A lone phenylalanine, the only aromatic residue at the site we are going to examine, sits on a short strand with a loop and helices nearby. It belongs to our target, a ubiquitin-like protease family profile domain-containing protein from Cuscuta epithymum.

Here is the target's sequence: MFGYLYKQCVQKNMKNTYGFFDPHSIQEVGNKPDEVQTYILSYLGEDKECYLFPYYYPNHWQLFVLCPRQNSIVFLCSLGNKPKKNIKSLLDLSMQAHQMT

The binder is a nanobody of 120 residues, and it starts out like this: DVQLVESGGGLVQAGGSLGLSCAASGTDFDSNTMGWYRQAPGKQREMVATSDSNGNTDYADSAKGRFTISRDNAKNTVYLQMNSLKPEDTAVYYCNYDMDLDDYIMILYWGQGTQVTVSS

In silico complex, binder last:
């Protein structure tokens, strides 16, 4: 699913507008928070307009869209849940650290 | 789109006071939480105070009794009055605006930050 969207962006020369985080590298299971933050900050350095951050929690996919120039994050959850505090804090910290560089 | 404009930061001596303000433009809002967060060098960002659209407020233990959050919904503005400032309050203060567009979509906005420096 998300791999398909990435391939379509590359094929249509949309790569400079949208970034797509690797879903496997950003989940809390199997990844240390510091390593996830390092990945986020490195990818944010590519200066895209928006970054898609797909997140699986608790039993379904959610989407964070990080928009550094607007200093905002769009959170989408089809079940109406609010963002998990730990991932929200990690994303907020990463976005602000990026702005400071 | 919503834009947040923070003001009021600066240098102040310990025991002094500062008032911060954050104006949100680009939308009228009734069902939103606004807040102030801060991040000192080498520290994680922490909540300082929040105010929901119903007037419910929440404060970090470090801010209770010294800081007061208030909001003016007609101006889409949130304020943080900081009294009895301590050097430990030195940080970049960020305005936050969590907007519920509907049951399934939330937009999280942050200001660029305003520096508060408290000298001893």
């Amino acid at each position: 699913m998300f791999g398909y969207l990435y391939k379509q962006c590359v094929q249509k020369n949309m790569k400079n507008t949208y970034g797509f985080f690797d879903p496997h590298s950003i989940q809390e299971v199997g990844n240390k928070p510091d390593e996830v933050q390092t990945y986020i900050l490195s990818y944010l350095g590519e200066d895209k307009e928006c970054y898609l951050f797909p997140y699986y929690y608790p039993n379904h996919w959610q989407l964070f869209v990080l928009c550094p120039r607007q200093n905002s994050i769009v959170f989408l959850c089809s079940l109406g849940n609010k963002p998990k505090k730990n991932i929200k804090s990690l994303l907020d910290l990463s976005m602000q650290a990026h702005q400071m560089t | 789109d919503v834009q947040l404009v923070e003001s009021g930061g600066g240098l102040v001596q310990a025991g002094g006071s500062l008032g911060l303000s954050c104006a949100a433009s680009g939308t009228d809002f009734d069902s939103n939480t606004m807040g102030w967060y801060r991040q000192a060098p080498g520290k994680q960002r922490e909540m300082v105070a929040t105010s929901d659209s119903n007037g419910n407020t929440d404060y970090a233990d470090s801010a209770k009794g010294r800081f007061t959050i208030s909001r003016d919904n007609a101006k889409n503005t949130v304020y943080l009055q900081m009294n009895s400032l301590k050097p430990e309050d030195t940080a970049v203060y960020y305005c936050n605006y969590d907007m519920d567009l509907d049951d399934y979509i939330m937009i999280l906005y942050w200001g660029q930050g305003t520096q508060v420096t408290v000298s001893s």

Nothing here is measured in a lab: every structure is predicted, and every effect is judged by computation. A script picks the edits, and each round is compared with the best design so far, which I call the parent sequence. Numbering runs straight along each chain, with no antibody scheme.

We begin in the binder's third complementarity-determining loop, CDR3, with Asp103→Leu + Tyr104→Arg. The starting design has no reliable placement on the target, so I can't say what either residue touches. Modeling suggests that the binder loses affinity. The variant has no reliable placement either, so no contacts explain the loss, and we keep the parent sequence.

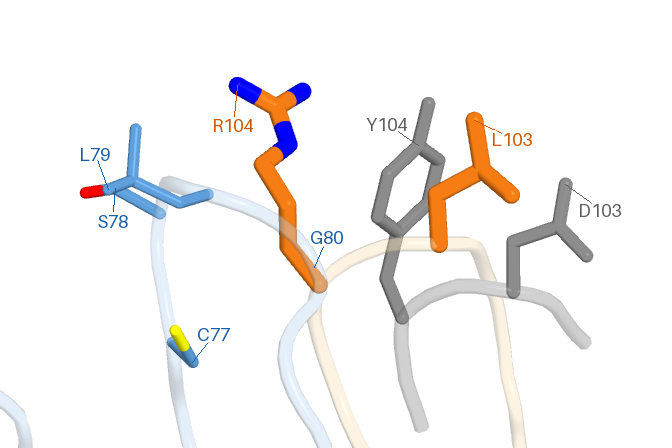
Asp103→Leu + Tyr104→Arg, with old side chains in gray, new ones in orange, and target residues Cys77 to Gly80 in blue. Each close-up shows one of several predicted models, with close polar atoms joined by dashes; the text goes by what most predictions agree on, which may be fewer bonds.

Round two is Leu108→Gln, which swaps a CDR3 hydrocarbon side chain, contacts unknown, for a polar amide. Set against the parent sequence, its predicted binding is worse. This position may prefer a hydrophobic residue, though there is no trustworthy complex to check that against.

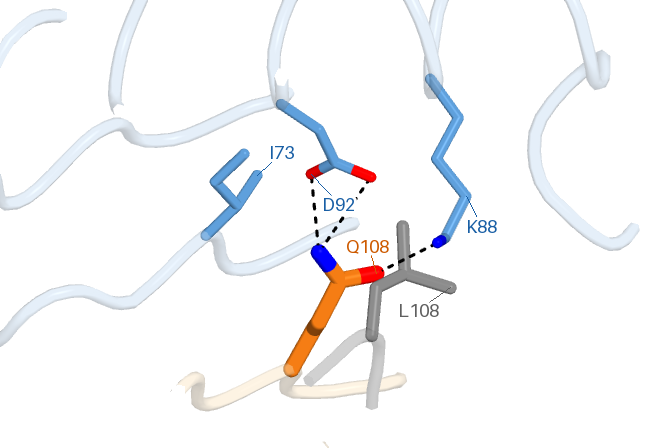
Leu108→Gln, with target residues Ile73, Lys88 and Asp92.

Next, Ile105→Met trades a branched side chain for a flexible one, again with no known partners. The short version: likely no change in binding. The docking stays uncertain, and Ile105 remains.

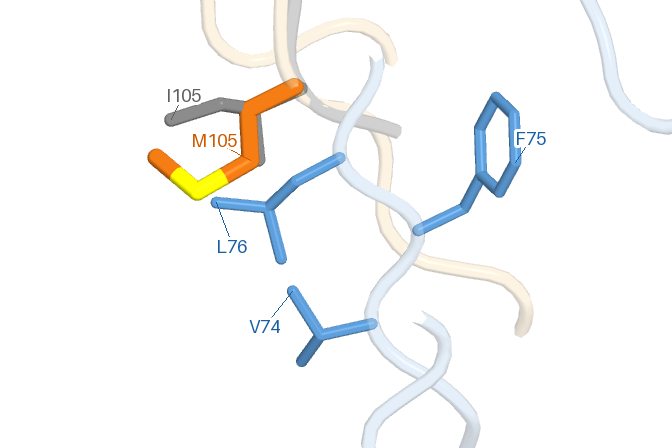
Ile105→Met, with target residues Val74, Phe75 and Leu76.

Asp100→Glu lengthens an acidic CDR3 side chain whose contacts we can't assign. In the predictions, this edit seems to do nothing. It preserves the negative charge, leaves the binder unplaced, and is not kept.

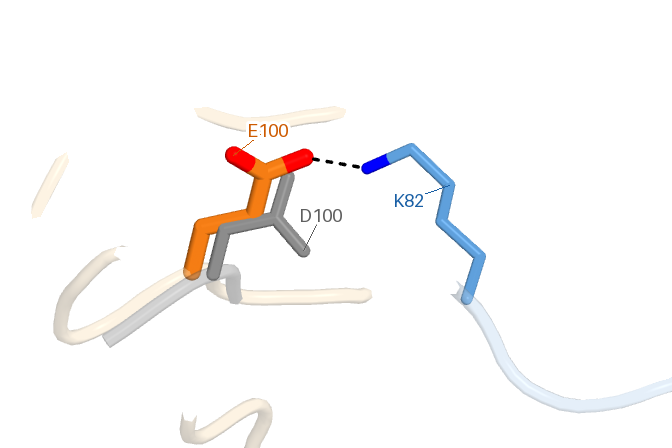
Asp100→Glu near target Lys82, with the old binder laid onto the new pose.

Round five, Ile105→Leu + Ile107→Phe, reshapes two hydrophobic residues in the same unplaced loop. With these edits, the complex is expected to form less readily. I have no dependable contacts to explain that, and can't tell which edit is responsible.

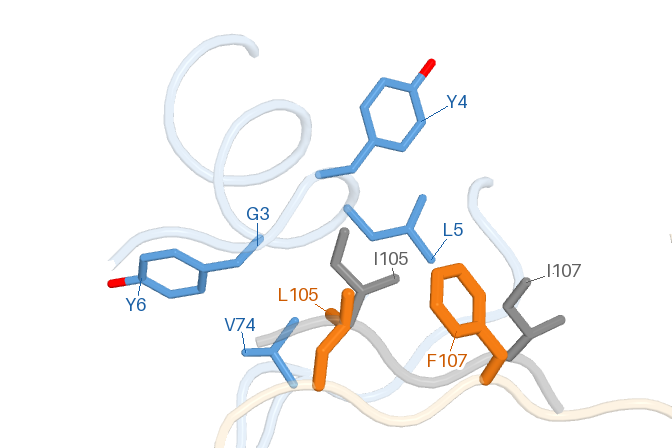
Ile105→Leu + Ile107→Phe near target Gly3 to Tyr6 and Val74, with the old binder laid onto the new pose.

Now take Asp103→Tyr + Leu108→Pro, still without known contacts for the old residues. Modeling points to a loss of affinity, and no convincing complex emerges. Proline restricts the backbone and lacks an amide hydrogen, which could matter, but its effect can't be separated from the tyrosine's.

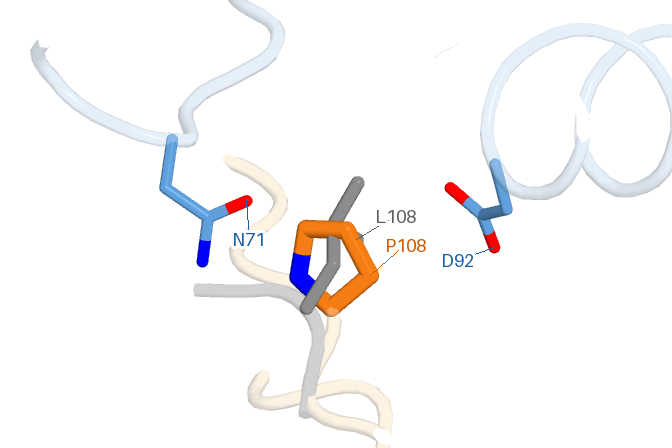
Leu108→Pro near target Asn71 and Asp92, with the old binder laid onto the new pose.

Round seven, Asp100→Arg + Asp103→Arg, turns two negative CDR3 charges, neither with an established partner, into positive ones. Compared with the parent sequence, this variant is predicted to bind better. We now have a credible complex, in which Arg100 grazes the target's loop at Gly80, Asn81 and Lys82, and Arg103 just reaches Gly80. With contacts this light, my inference is that removing the acids, or changing the loop's shape, may matter more than any grip by arginine. Both edits go forward and share the credit.

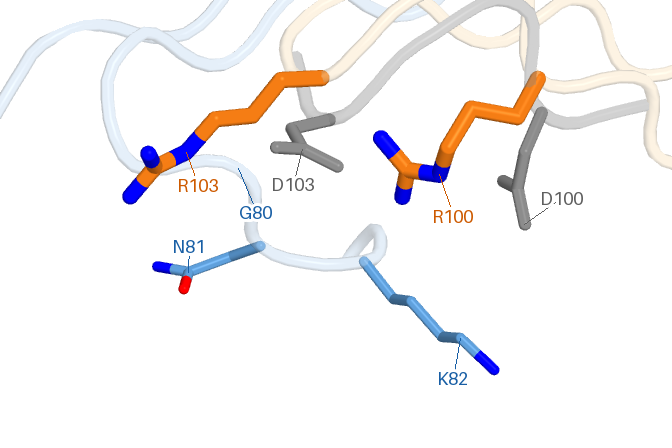
Asp100→Arg + Asp103→Arg, with target residues Gly80, Asn81 and Lys82.

Asp102→Ser removes another CDR3 acid, one that makes no lasting contact with the target. In brief, binding is likely unchanged. Serine finds no partner either, so shedding negative charge doesn't appear to help everywhere. Asp102 stays.

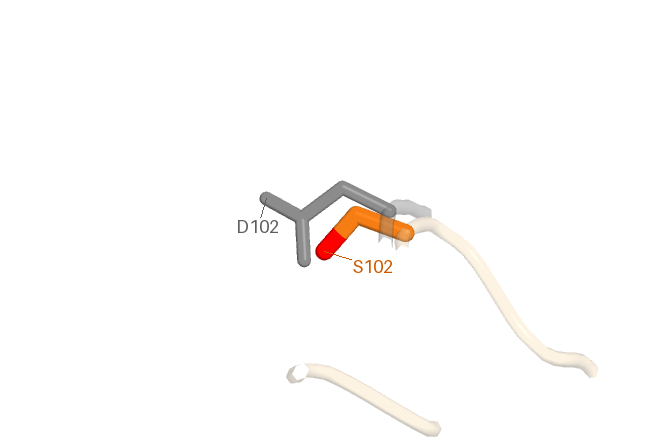
Asp102→Ser, with no target residue close enough to draw.

Then comes Leu108→Phe. The leucine pairs its backbone with Ile73 on the target's strand, and rests against that residue and Lys88 on a helix. The edit seems to help predicted binding a great deal. Phenylalanine keeps those contacts and also reaches target Pro83. Elsewhere, binder Gln39 gains a hydrogen bond to target Gln96, and binder Ile107 settles against target Val74. The larger ring probably fills the space between strand, loop and helix more completely. Phe108 joins the parent sequence.

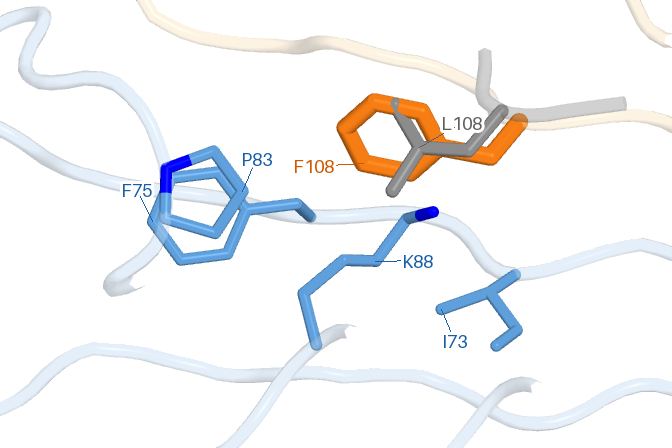
Leu108→Phe, with target residues Ile73, Phe75, Pro83 and Lys88.

Next door, Ile107→Glu puts a charge where isoleucine lies against target Tyr4 and Val74. If the binder takes this edit, the complex is predicted to form about as readily. Glutamate keeps Val74 and loses Tyr4, while binder Arg45 gains a hydrogen bond to target Gln96. Perhaps glutamate's methylene groups supply enough of the packing. We stay with isoleucine.

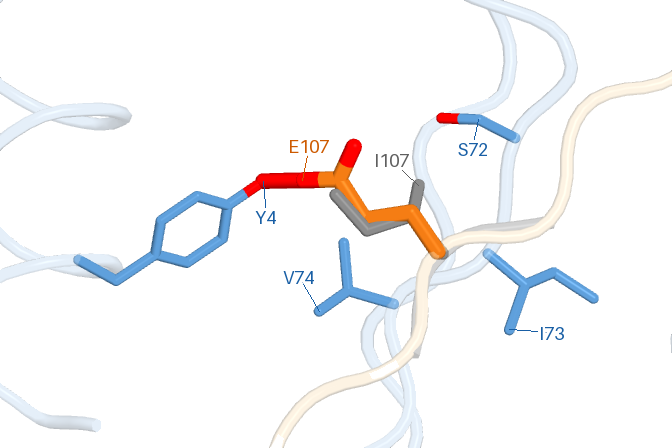
Ile107→Glu, with target residues Tyr4, Ser72, Ile73 and Val74.

Round eleven, Met99→Ile, alters a CDR3 residue with no consistent contact on the target. Modeling suggests that the binder gains affinity. Isoleucine has no such contact either, so the interface doesn't explain the gain, although a stiffer, branched side chain might steady the loop. Ile99 is carried forward.

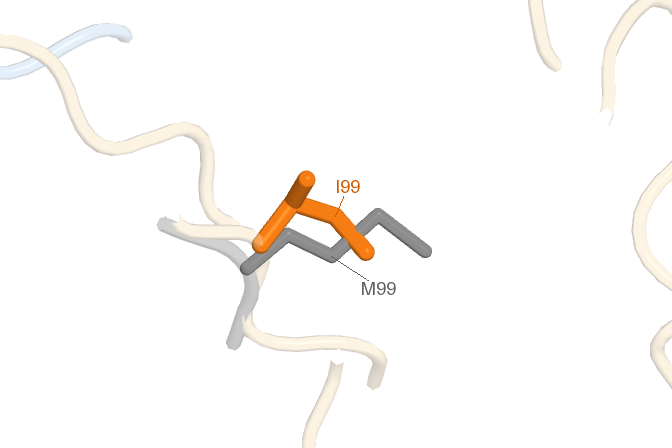
Met99→Ile, with no target residue near enough to show.

Ile107→Tyr brings an aromatic ring to the position that leans on target Val74. Weighed against the parent sequence, its computed binding is worse. Tyrosine still touches Val74, and binder Phe108 even adds a contact with target Phe75, so the contacts offer no clear cause. The ring may be too bulky here, and the edit is dropped.

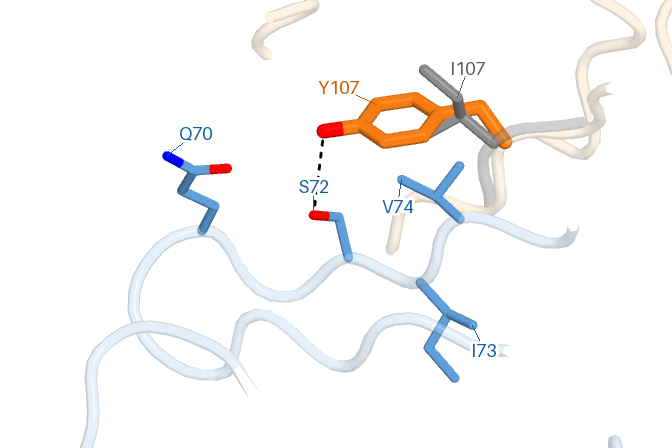
Ile107→Tyr, with target residues Gln70, Ser72, Ile73 and Val74.

Phe108→Leu restores the original residue where the ring meets target Ile73, Pro83 and Lys88. The short version: likely far worse binding. Leucine touches the same residues and keeps the backbone bond, but binder Asp1 loses its hydrogen bond to target Gln70, and binder Ile107 comes away from target Val74. I infer that the ring helps seat the wider interface. This swap has a large effect in both directions, and Phe108 stays.

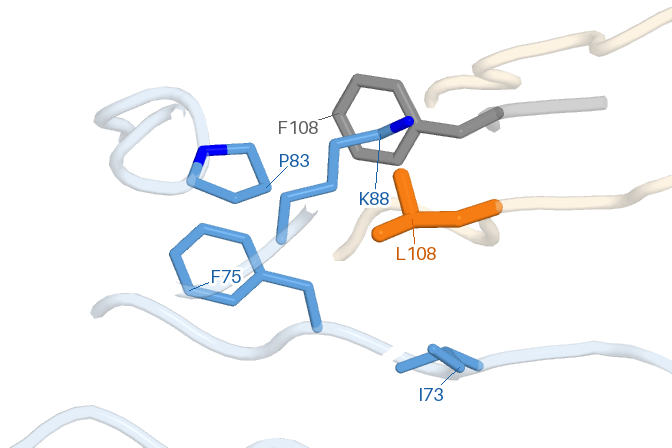
Phe108→Leu, with target residues Ile73, Phe75, Pro83 and Lys88.

Round fourteen is Met106→Asn + Ile107→Leu. The methionine pairs its backbone with target Phe75 and lies against Lys82, while the isoleucine touches Val74. Together the edits seem to hurt predicted binding. The binder shifts: Asn106 makes backbone bonds to target Ile73 and Phe75 but leaves Lys82, and Leu107 moves to Phe75 and Pro83. The hydrogen bonds from binder Asp1 to target Gln70 and from binder Tyr94 to target Gln96 disappear. Either edit could be disturbing the alignment of the strands, and we keep neither.

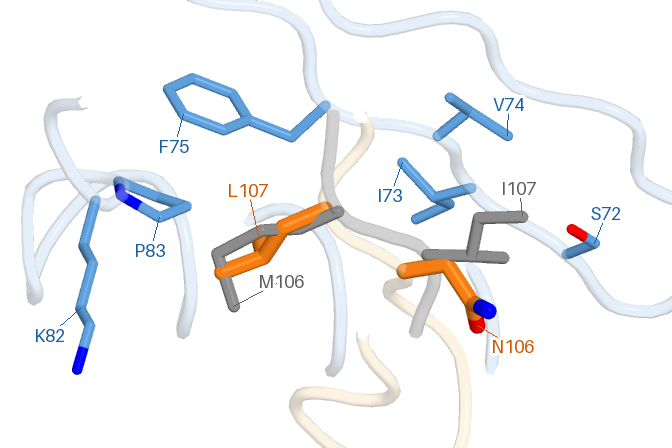
Met106→Asn + Ile107→Leu, with target residues Ser72 to Phe75, Lys82 and Pro83.

Arg103→Lys conserves the charge of a residue that only brushes target Leu79 and Gly80. With this edit, the complex is expected to form as readily as before. Lysine skims Gly80, which suggests that arginine's particular head group isn't needed. The parent sequence stands.

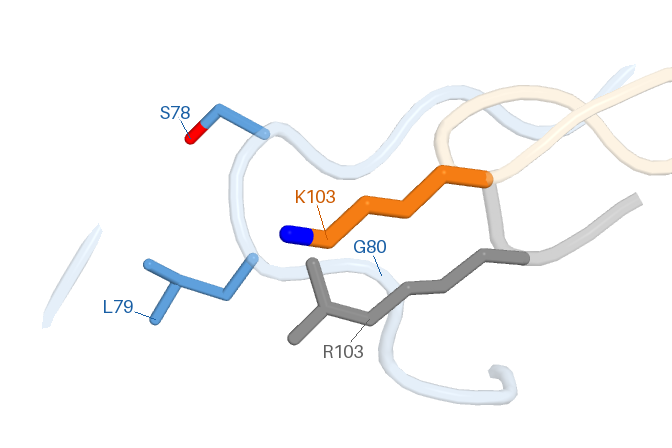
Arg103→Lys, with target residues Ser78, Leu79 and Gly80.

Arg103→Leu + Tyr104→Trp changes that same arginine and its neighbor, which pairs backbones with target Cys77 and nestles against Cys77 and Ser78. Modeling suggests a drop in affinity. Yet leucine makes firmer contact with target Gly80, and tryptophan keeps the tyrosine's contacts while adding a hydrogen bond to the Ser78 backbone. The contacts don't account for the drop; the lost charge or the larger ring might. Both edits are set aside.

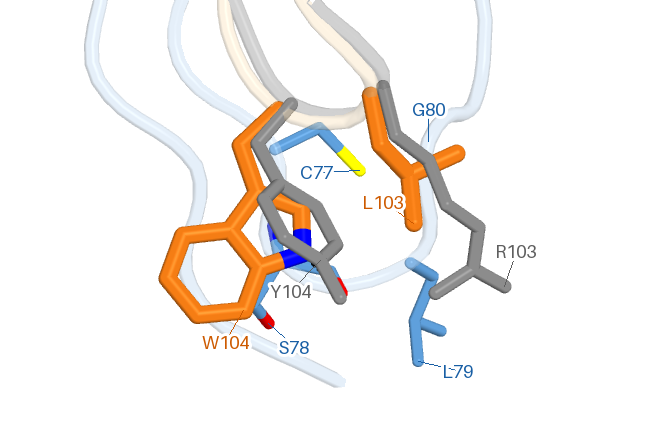
Arg103→Leu + Tyr104→Trp, with target residues Cys77 to Gly80.

In round seventeen, Ile107→Ala + Tyr109→Pro replaces CDR3 side chains that rest on target Val74 and Ser72, respectively. Against the parent sequence, predicted binding is far worse, and the binder can no longer be placed reliably. Alanine offers little packing and proline tends to disrupt strands, so either or both could be responsible.

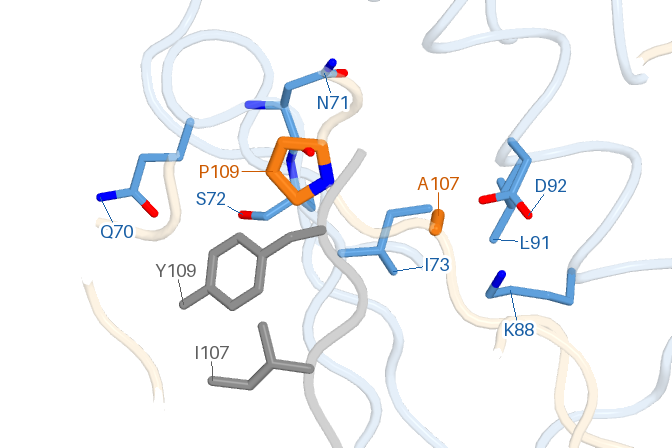
Ile107→Ala + Tyr109→Pro near target Gln70 to Ile73, Lys88, Leu91 and Asp92, with the variant laid onto the earlier design's pose.

The best design overall, then, carries Met99→Ile + Asp100→Arg + Asp103→Arg + Leu108→Phe. It is predicted to bind far better than the starting design, and its interface is modeled with confidence.

Here is its sequence: DVQLVESGGGLVQAGGSLGLSCAASGTDFDSNTMGWYRQAPGKQREMVATSDSNGNTDYADSAKGRFTISRDNAKNTVYLQMNSLKPEDTAVYYCNYDIRLDRYIMIFYWGQGTQVTVSS

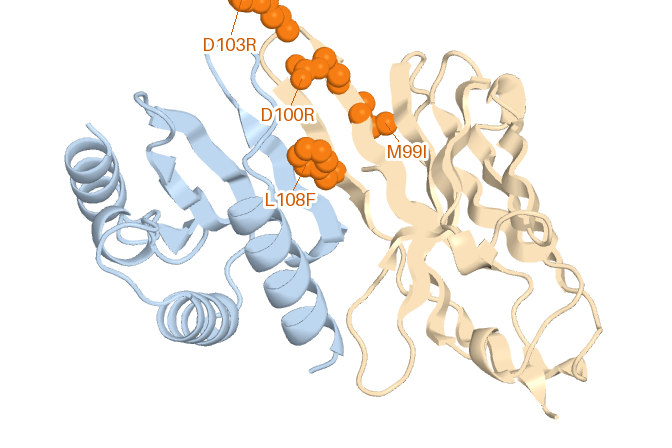
The whole final complex, with the target in pale blue, the binder in pale orange, and side chains that differ from the start as orange spheres.

So what does this target want? The predictions favor a binder that lays a strand alongside the target's own. Binder Tyr104, Met106, Phe108 and Trp110 pair their backbones with target Cys77, Phe75, Ile73 and Asn71, in that order. Between them, binder Ile105, Ile107 and Tyr109 cover target Leu76, Val74 and Ser72. The framework adds hydrogen bonds around this largely hydrophobic stretch: Asp1 to target Gln70, Gln39 and Tyr94 to target Gln96, Trp110 to target Asp92, and the Gly111 backbone to target Asn71.

Among the binder's side chains, the clearest predicted preference is for phenylalanine's ring at 108. The predictions also favor isoleucine at 99 and basic residues over acids at 100 and 103, taken as a pair, with lysine serving about as well as arginine at 103. Position 107 accepts isoleucine or glutamate but does worse with tyrosine. They argue against leucine or glutamine at 108 and, on the weaker evidence of combined edits, against proline in the pairing strand, replacing Tyr104, or changes at 106 and 107 that shift the binder along the target.